The target was the chemotaxis protein CheW from Spirochaetota: MSDNQGATSRYLSFVLGESVYAIPVGKVEVVLEMQAITRVPNAKPIVCGVINHRGSVVPVIDLAVSFSGSGQQNLAVAALIVLQLECDGELASFAMLADGVREVIDLDASVIEAIPDLGTRPSAGQAGNEKFVQAIAHVSDGFVIIVDMDAVYREAAA

The starting nanobody, numbered sequentially along its chain, was: QVQLQESGGGLVQAGGSLRLSCAASGSIVFISRMGWYRQAPGKQRELVAAIDDDGRANYANSVKGRFTISRDNAANTVYLQMNSLKPEDTAVYYCNVIALTENLERQEYWGQGTQVTVSS

Folding the sequences together gives this model.
């Protein structure tokens, strides 16, 4: 979207651990209920396996690995967010585990605080794996952490 | 569900102009791409022009320089300005939208089509 000044943008919010995160809805292909994940030998630690989505093999990424994993997800409410990203000129699809999907929210650019550098370090994040944070949004009930999905994908693919 | 309403088709003489519009309505969360395809009798449907949510447009070679696509994100509407029309542009023009609905599933939607006829 070229609307980057004063614009309102739509995000899908979800829970991971004790925090609420968001991604732009333009990257969402579909949100699925939890299903069986096929383990893949020698996959990167962040990649917990694969699923079959509409005839395609889609890798499943578990960001909880990067956040030290304490406070284990409740599998009864867990979801798979299938995303489509353009990476290095090619479209890639992958699924992300979430402890729960919340809602679609509209965020005005005025409530979003970008990180001043190329780094993804949020002021509210835990020490360690802040490299997946693009920005922080101020909402009525606190803060929502905007995920840098390109950074997540590069980590999973590296 | 998403409904697409096309308008602006008709009969025009070669060298003339038409402007098509297509408004999308329904349970839309996000429209990632809007565009126009056309189908002449006995031929396959072909892309004419498409425009992404960031405003990036692409065109079929046969219409470059003559057609301009644009979209109004606030109105969920896509337009196709067709100038210097030729008889070979005669076809049914279909609006095409790729959208995420409130079911959080991205799908492709098609309009019913609008006839464009260019007389020589």
């Amino acid at each position: 979207m070229s609307d980057n000044q004063g614009a309102t943008s739509r995000y899908l919010s979800f829970v991971l651990g004790e925090s609420v995160y968001a991604i732009p809805v333009g990257k969402v292909e579909v949100v699925l209920e939890m299903q069986a994940i096929t383990r893949v030998p020698n996959a990167k630690p962040i990649v917990c396996g694969v699923i079959n989505h509409r005839g395609s093999v889609v890798p499943v990424i578990d960001l909880a690995v990067s956040f030290s994993g304490s406070g284990q997800q409740n599998l009864a409410v867990a979801a798979l967010i299938v995303l489509q990203l353009e990476c290095d000129g090619e479209l890639a699809s992958f699924a992300m585990l979430a402890d729960g999907v919340r809602e679609v929210i509209d965020l005005d650019a005025s409530v979003i605080e970008a990180i001043p550098d190329l780094g993804t370090r949020p002021s509210a994040g835990q020490a360690g794996n802040e490299k997946f944070v693009q920005a922080i949004a101020h909402v009525s009930d606190g803060f929502v952490i905007i995920v840098d999905m390109d950074a997540v994908y590069r980590e999973a693919a590296a | 569900q998403v409904q697409l309403q096309e308008s602006g088709g008709g009969l025009v003489q070669a060298g003339g102009s038409l402007r098509l519009s297509c408004a999308a309505s329904g349970s839309i969360v996000f429209i990632s791409r809007m565009g126009w395809y056309r189908q002449a009798p006995g031929k396959q449907r072909e892309l004419v022009a498409a425009i992404d949510d960031d405003g990036r447009a692409n065109y079929a070679n046969s219409v470059k320089g003559r057609f301009t696509i644009s979209r109004d994100n606030a109105a969920n509407t896509v337009y196709l300005q067709m100038n210097s029309l030729k008889p070979e542009d005669t076809a049914v023009y279909y609006c095409n939208v790729i959208a995420l609905t409130e079911n959080l599933e991205r799908q492709e939607y098609w309009g019913q089509g609008t006839q464009v006829t260019v007389s020589s």

All structures and outcomes described here were computed rather than measured.

The first trial changed F to Y at position 30, in the binder's CDR1, and A to I at position 57, in CDR2. Relative to the starting design, the pair made a better predicted binder, which became the current lead. Y30 rested against target V25 and G26 as F30 had, and position 57 still made no steady contact. A salt bridge appeared between binder R56 and target E86 and may have helped, but neither mutation could be credited alone.

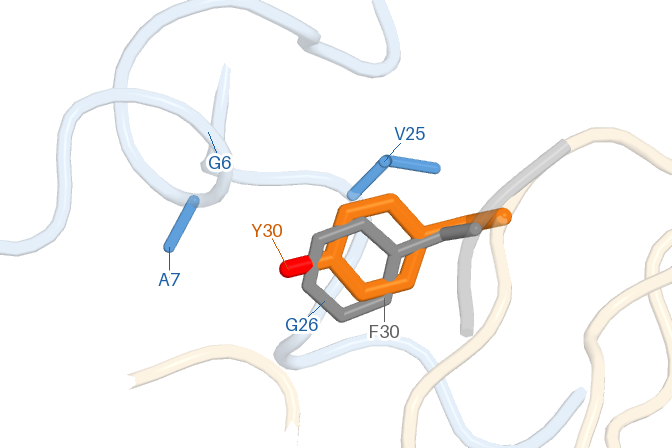
F to Y at position 30 near target V25 and G26, with the old side chain gray, the new orange and target residues blue. In every panel, a dashed line is a polar contact in that particular model; the text counts only contacts that most of the models share.

Trial 2 changed V to D at position 29 and D to N at position 53. All told, the variant was predicted to bind far more weakly and was discarded. No reliable complex emerged. Binder V29 had lain against target V104 and hydrogen-bonded through its backbone to target R10, whereas D53 only grazed CheW. A charge beside the nonpolar V104 was a plausible cost.

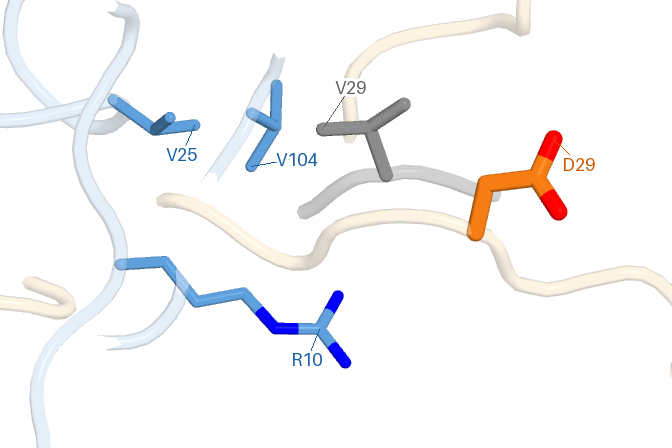
V to D at position 29, with target R10 and V104.

Trial 3 changed V to L at position 29 and D to G at position 54. With these included, the binder was expected to underperform the current lead. L29 kept the contacts with target R10 and V104, and position 54 had no steady partner either way, so the contacts did not explain the decline.

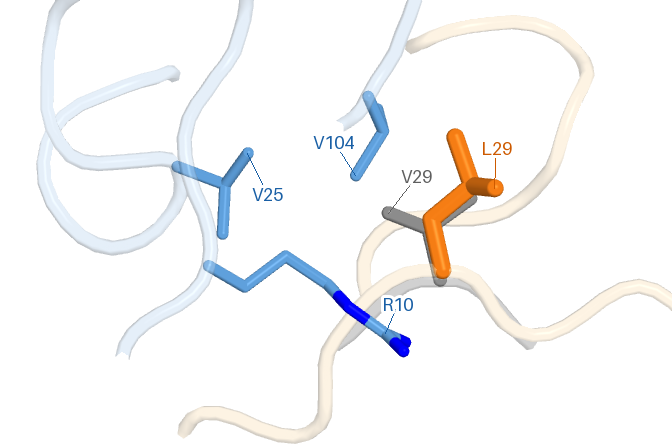
V to L at position 29, with target R10 and V104.

Trial 4 changed L to R at position 100 and E to M at position 105, both in CDR3. As a result, much predicted affinity was lost, and the binder could not be placed with confidence. L100 had touched target V28, while E105 lay against target V30 and formed a salt bridge with target R54. Adding charge at a hydrophobic contact and removing it from an ion pair could each have hurt.

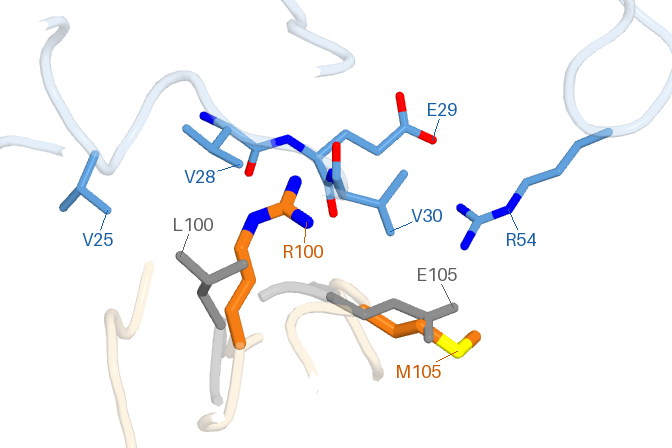
L to R at position 100 and E to M at position 105, overlaid on the earlier pose near target V28 and R54.

Trial 5 changed Y to N at position 30 and L to A at position 104. The prediction was of far worse binding, with no dependable pose. Both replacements were smaller, and probably gave up nonpolar surface that Y30 had presented to target V25 and G26, and L104 to target V31.

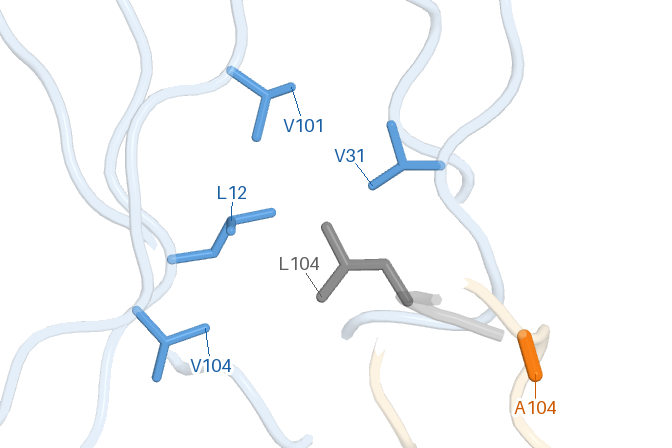
L to A at position 104, overlaid on the earlier pose near target L12 and V31.

Trial 6 changed G to D at position 55 and E to Y at position 105. Relative to the current lead, this made a poorer predicted binder. Y105 still met target V30, and binder L104 picked up target L12, but the salt bridge to target R54 disappeared. As position 55 made no steady contact, the lost ion pair was the likelier cause.

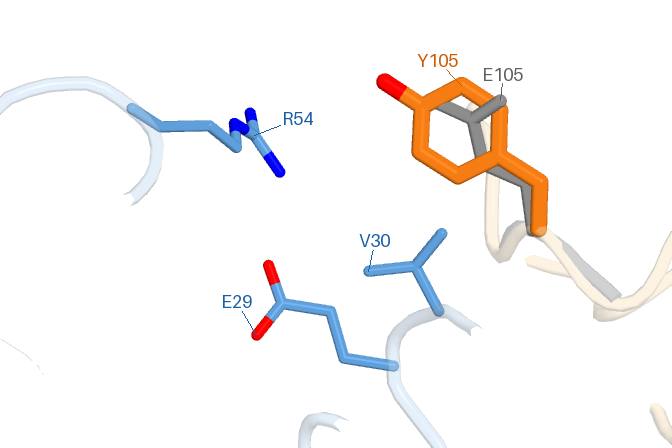
E to Y at position 105, with target V30 and R54.

Trial 7 changed D to K at position 53 and E to D at position 105. Overall, the variant was modelled as binding more weakly. K53 lost the marginal contacts with target N4 and G26. D105 kept both target V30 and the bridge to R54, but the pose shifted. The shorter acid may have required that adjustment, although the charge reversal at position 53 could also have been responsible.

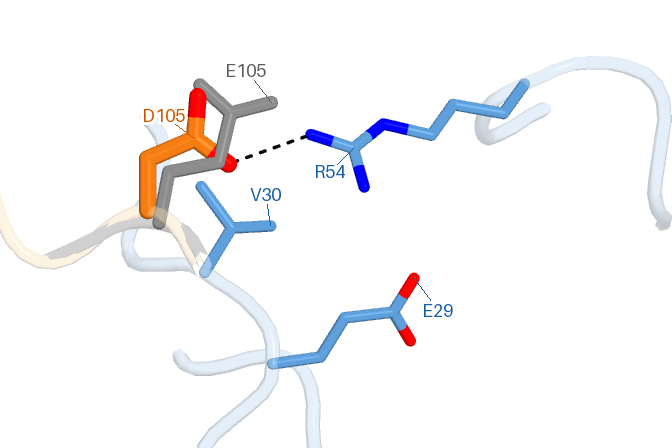
E to D at position 105, with target V30 and R54.

Trial 8 changed G to N at position 55 and L to Y at position 104. Carrying both, the binder was predicted to fall behind the current lead. N55 had no steady partner. Y104 preserved the packing and backbone hydrogen bond with target V31 and also reached target L12 and V104. Broader contact thus brought no net benefit, perhaps because a bulky, hydroxyl-bearing ring suited this aliphatic patch less well than leucine.

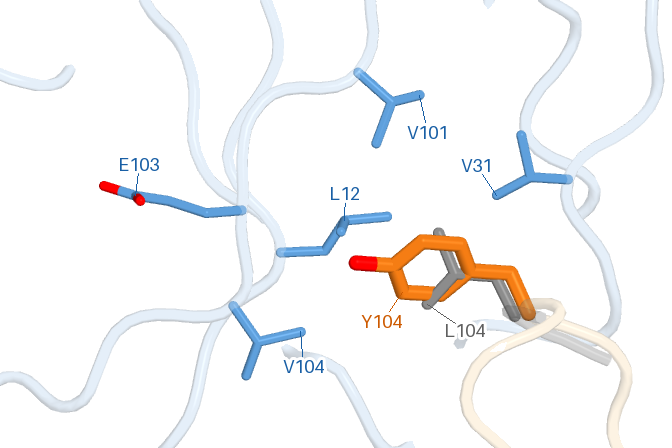
L to Y at position 104, with target L12, V31 and V104.

Trial 9 changed V to D at position 29 and R to H at position 106. Predicted affinity consequently fell steeply, and no convincing pose remained. R106 had lain along target E29, the two backbones hydrogen-bonded, and a shorter, mostly neutral histidine may have complemented that acid poorly. However, D29 had already accompanied a similar collapse, leaving the histidine's share unknown.

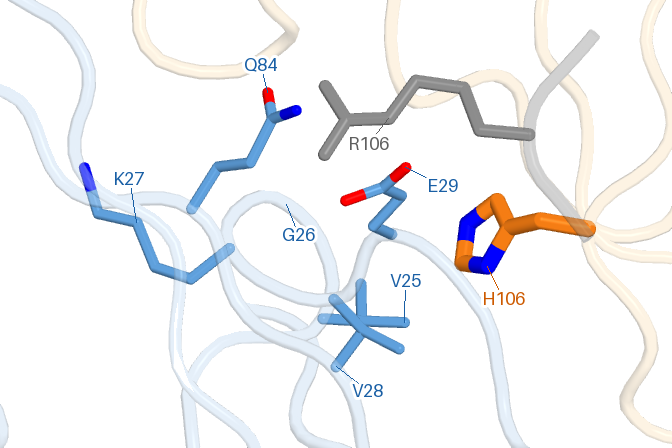
R to H at position 106, with target E29 and Q84.

Trial 10 changed S to N at position 32 and D to E at position 53. Here the prediction was of better binding, and both mutations were carried into the current lead. Whereas S32 had made no steady contact, N32 hydrogen-bonded to the backbone of target G26, which E53 merely brushed. The longer reach of the amide plausibly helped, though its effect was not isolated.

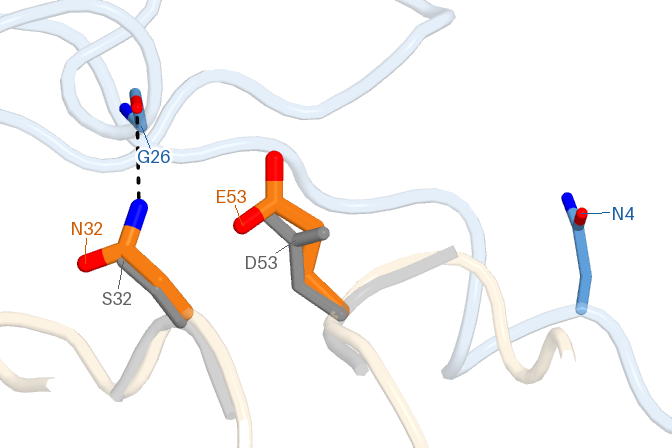
S to N at position 32 and D to E at position 53, with target N4 and G26.

Trial 11 changed N to H at position 32 and E to S at position 53. Compared with the current lead, this produced a far poorer predicted binder. H32 retained the hydrogen bond to target G26 and also pressed against that residue, while S53 lost only a glancing contact. These small differences did not account for so large a decline.

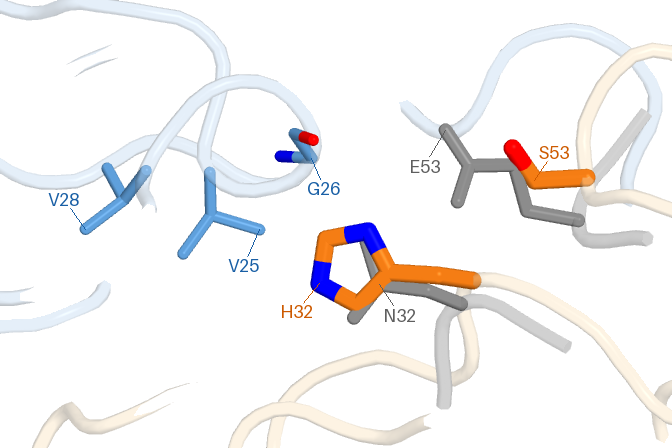
N to H at position 32 and E to S at position 53, with target G26.

Trial 12 changed Y to K at position 30 and L to I at position 100. Altogether, the variant was computed to bind far more weakly, and its placement was uncertain. Lysine put a flexible, charged chain where a ring had covered target V25 and G26, and the branching of isoleucine may have fitted target V28 badly. Either could have caused the loss.

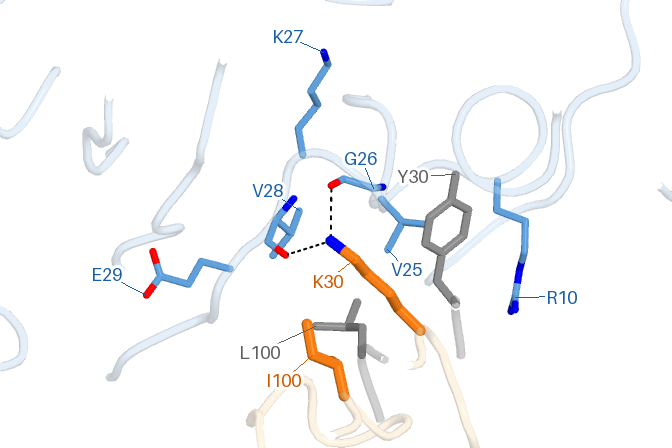
Y to K at position 30 and L to I at position 100, with target V25, G26 and V28.

Trial 13 changed V to I at position 29 and Y to F at position 30. With these in place, the binder was expected to track the current lead closely, and the lead was retained. I29 kept valine's contacts and added packing against target R10, while F30 still covered target V25 and G26. This suggested that a β-branched residue followed by an aromatic ring sufficed in this background.

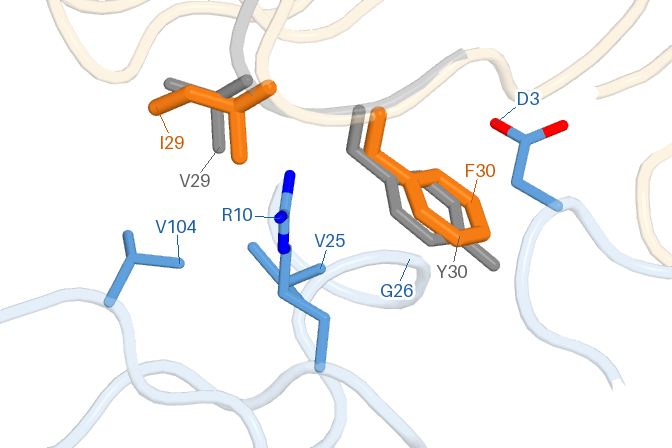
V to I at position 29 and Y to F at position 30, with target R10, V25 and G26.

Trial 14 changed Y to R at position 30 and L to V at position 104. The result was a large loss of predicted affinity, without a trustworthy pose. The ring over target V25 and G26 was again absent, and valine may have been too short to span target L12 and V31 as L104 had.

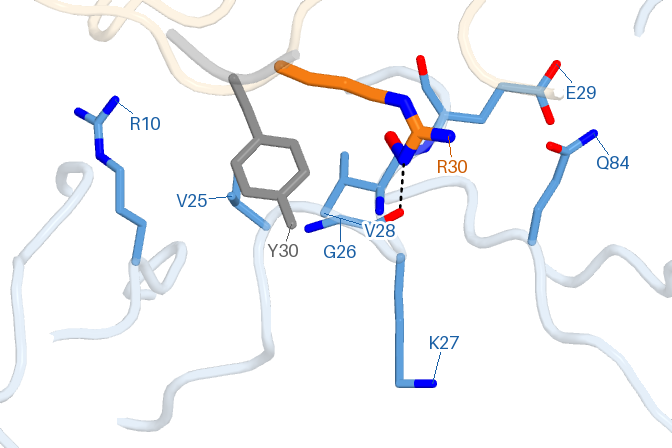
Y to R at position 30, with target V25 and G26.

Trial 15 changed N to S at position 32 and R to K at position 106. This variant, as modelled, bound far worse. S32 lost the hydrogen bond to target G26. K106 kept arginine's contacts with target G26 and E29 and even gained a salt bridge to E29, but lost the hydrogen bond to target Q84. The two missing bonds may have outweighed the new ion pair.

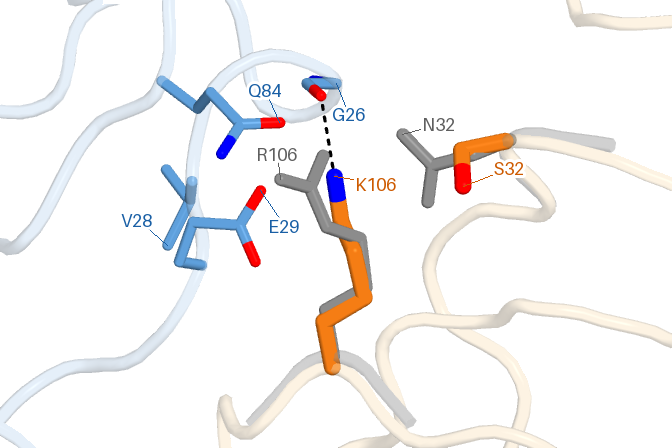
N to S at position 32 and R to K at position 106, with target G26, E29 and Q84.

Trial 16 changed V to F at position 29 and R to S at position 106. Against the current lead, these made a much poorer predicted binder, whose pose was unresolved. Phenylalanine may have crowded the site beside target R10 and V104, and serine was probably too short to reproduce arginine's hydrogen bonds to target G26 and Q84.

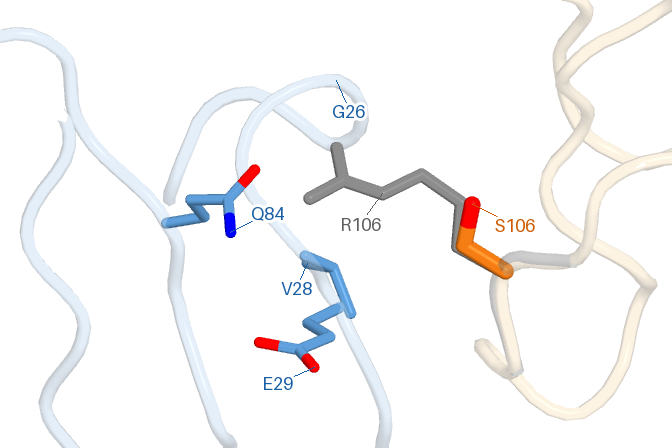
R to S at position 106, overlaid on the earlier pose near target G26, E29 and Q84.

Trial 17 changed V to T at position 29 and L to F at position 100. In sum, the variant was predicted to bind far more weakly, and no reliable complex was found. Threonine brought a hydroxyl to the nonpolar contact with target V104, and phenylalanine added bulk where leucine had met target V28. Either mismatch might have been enough.

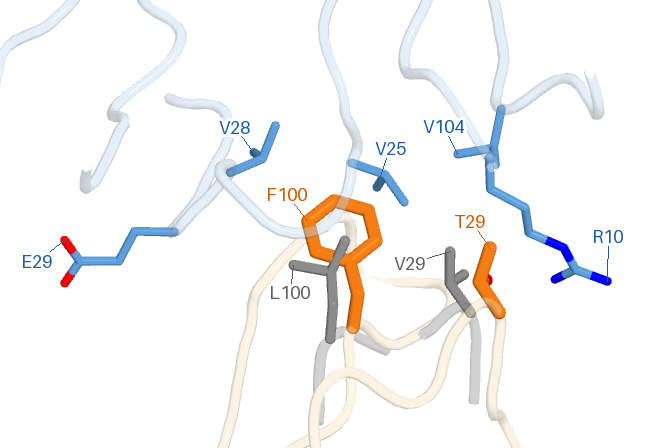
V to T at position 29 and L to F at position 100, with target V28 and V104.

The best design overall was that of trial 10, which carried Y30, N32, E53 and I57. It was predicted to bind far better than the starting nanobody, with moderate confidence in the modelled interface. Its sequence was: QVQLQESGGGLVQAGGSLRLSCAASGSIVYINRMGWYRQAPGKQRELVAAIDEDGRINYANSVKGRFTISRDNAANTVYLQMNSLKPEDTAVYYCNVIALTENLERQEYWGQGTQVTVSS

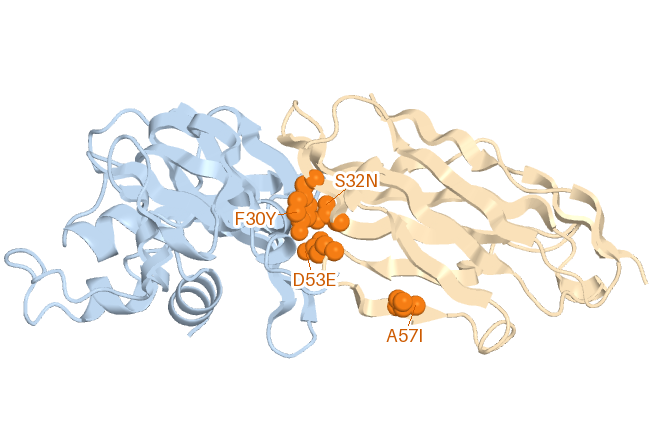
The final complex, with CheW pale blue, the nanobody pale orange and side chains differing from the start as orange spheres.

The predictions favored a binder that engaged CheW through CDR1 and CDR3, although paired mutations left each positional preference an inference. In CDR1, they favored valine or isoleucine at position 29 against target V104, an aromatic ring at 30 over target V25 and G26, and asparagine at 32 for the G26 backbone. In CDR3, they favored leucine at 100 against target V28, leucine at 104 against target L12 and V31, glutamate at 105 for target R54, and arginine at 106 for target G26, E29 and Q84, with the loop's backbone bonded to target E29 and V31. They disfavored variants that put charged or polar residues at the hydrophobic contacts, resized or reshaped either leucine, or shortened the charged side chains at 105 and 106, even when the charge was preserved.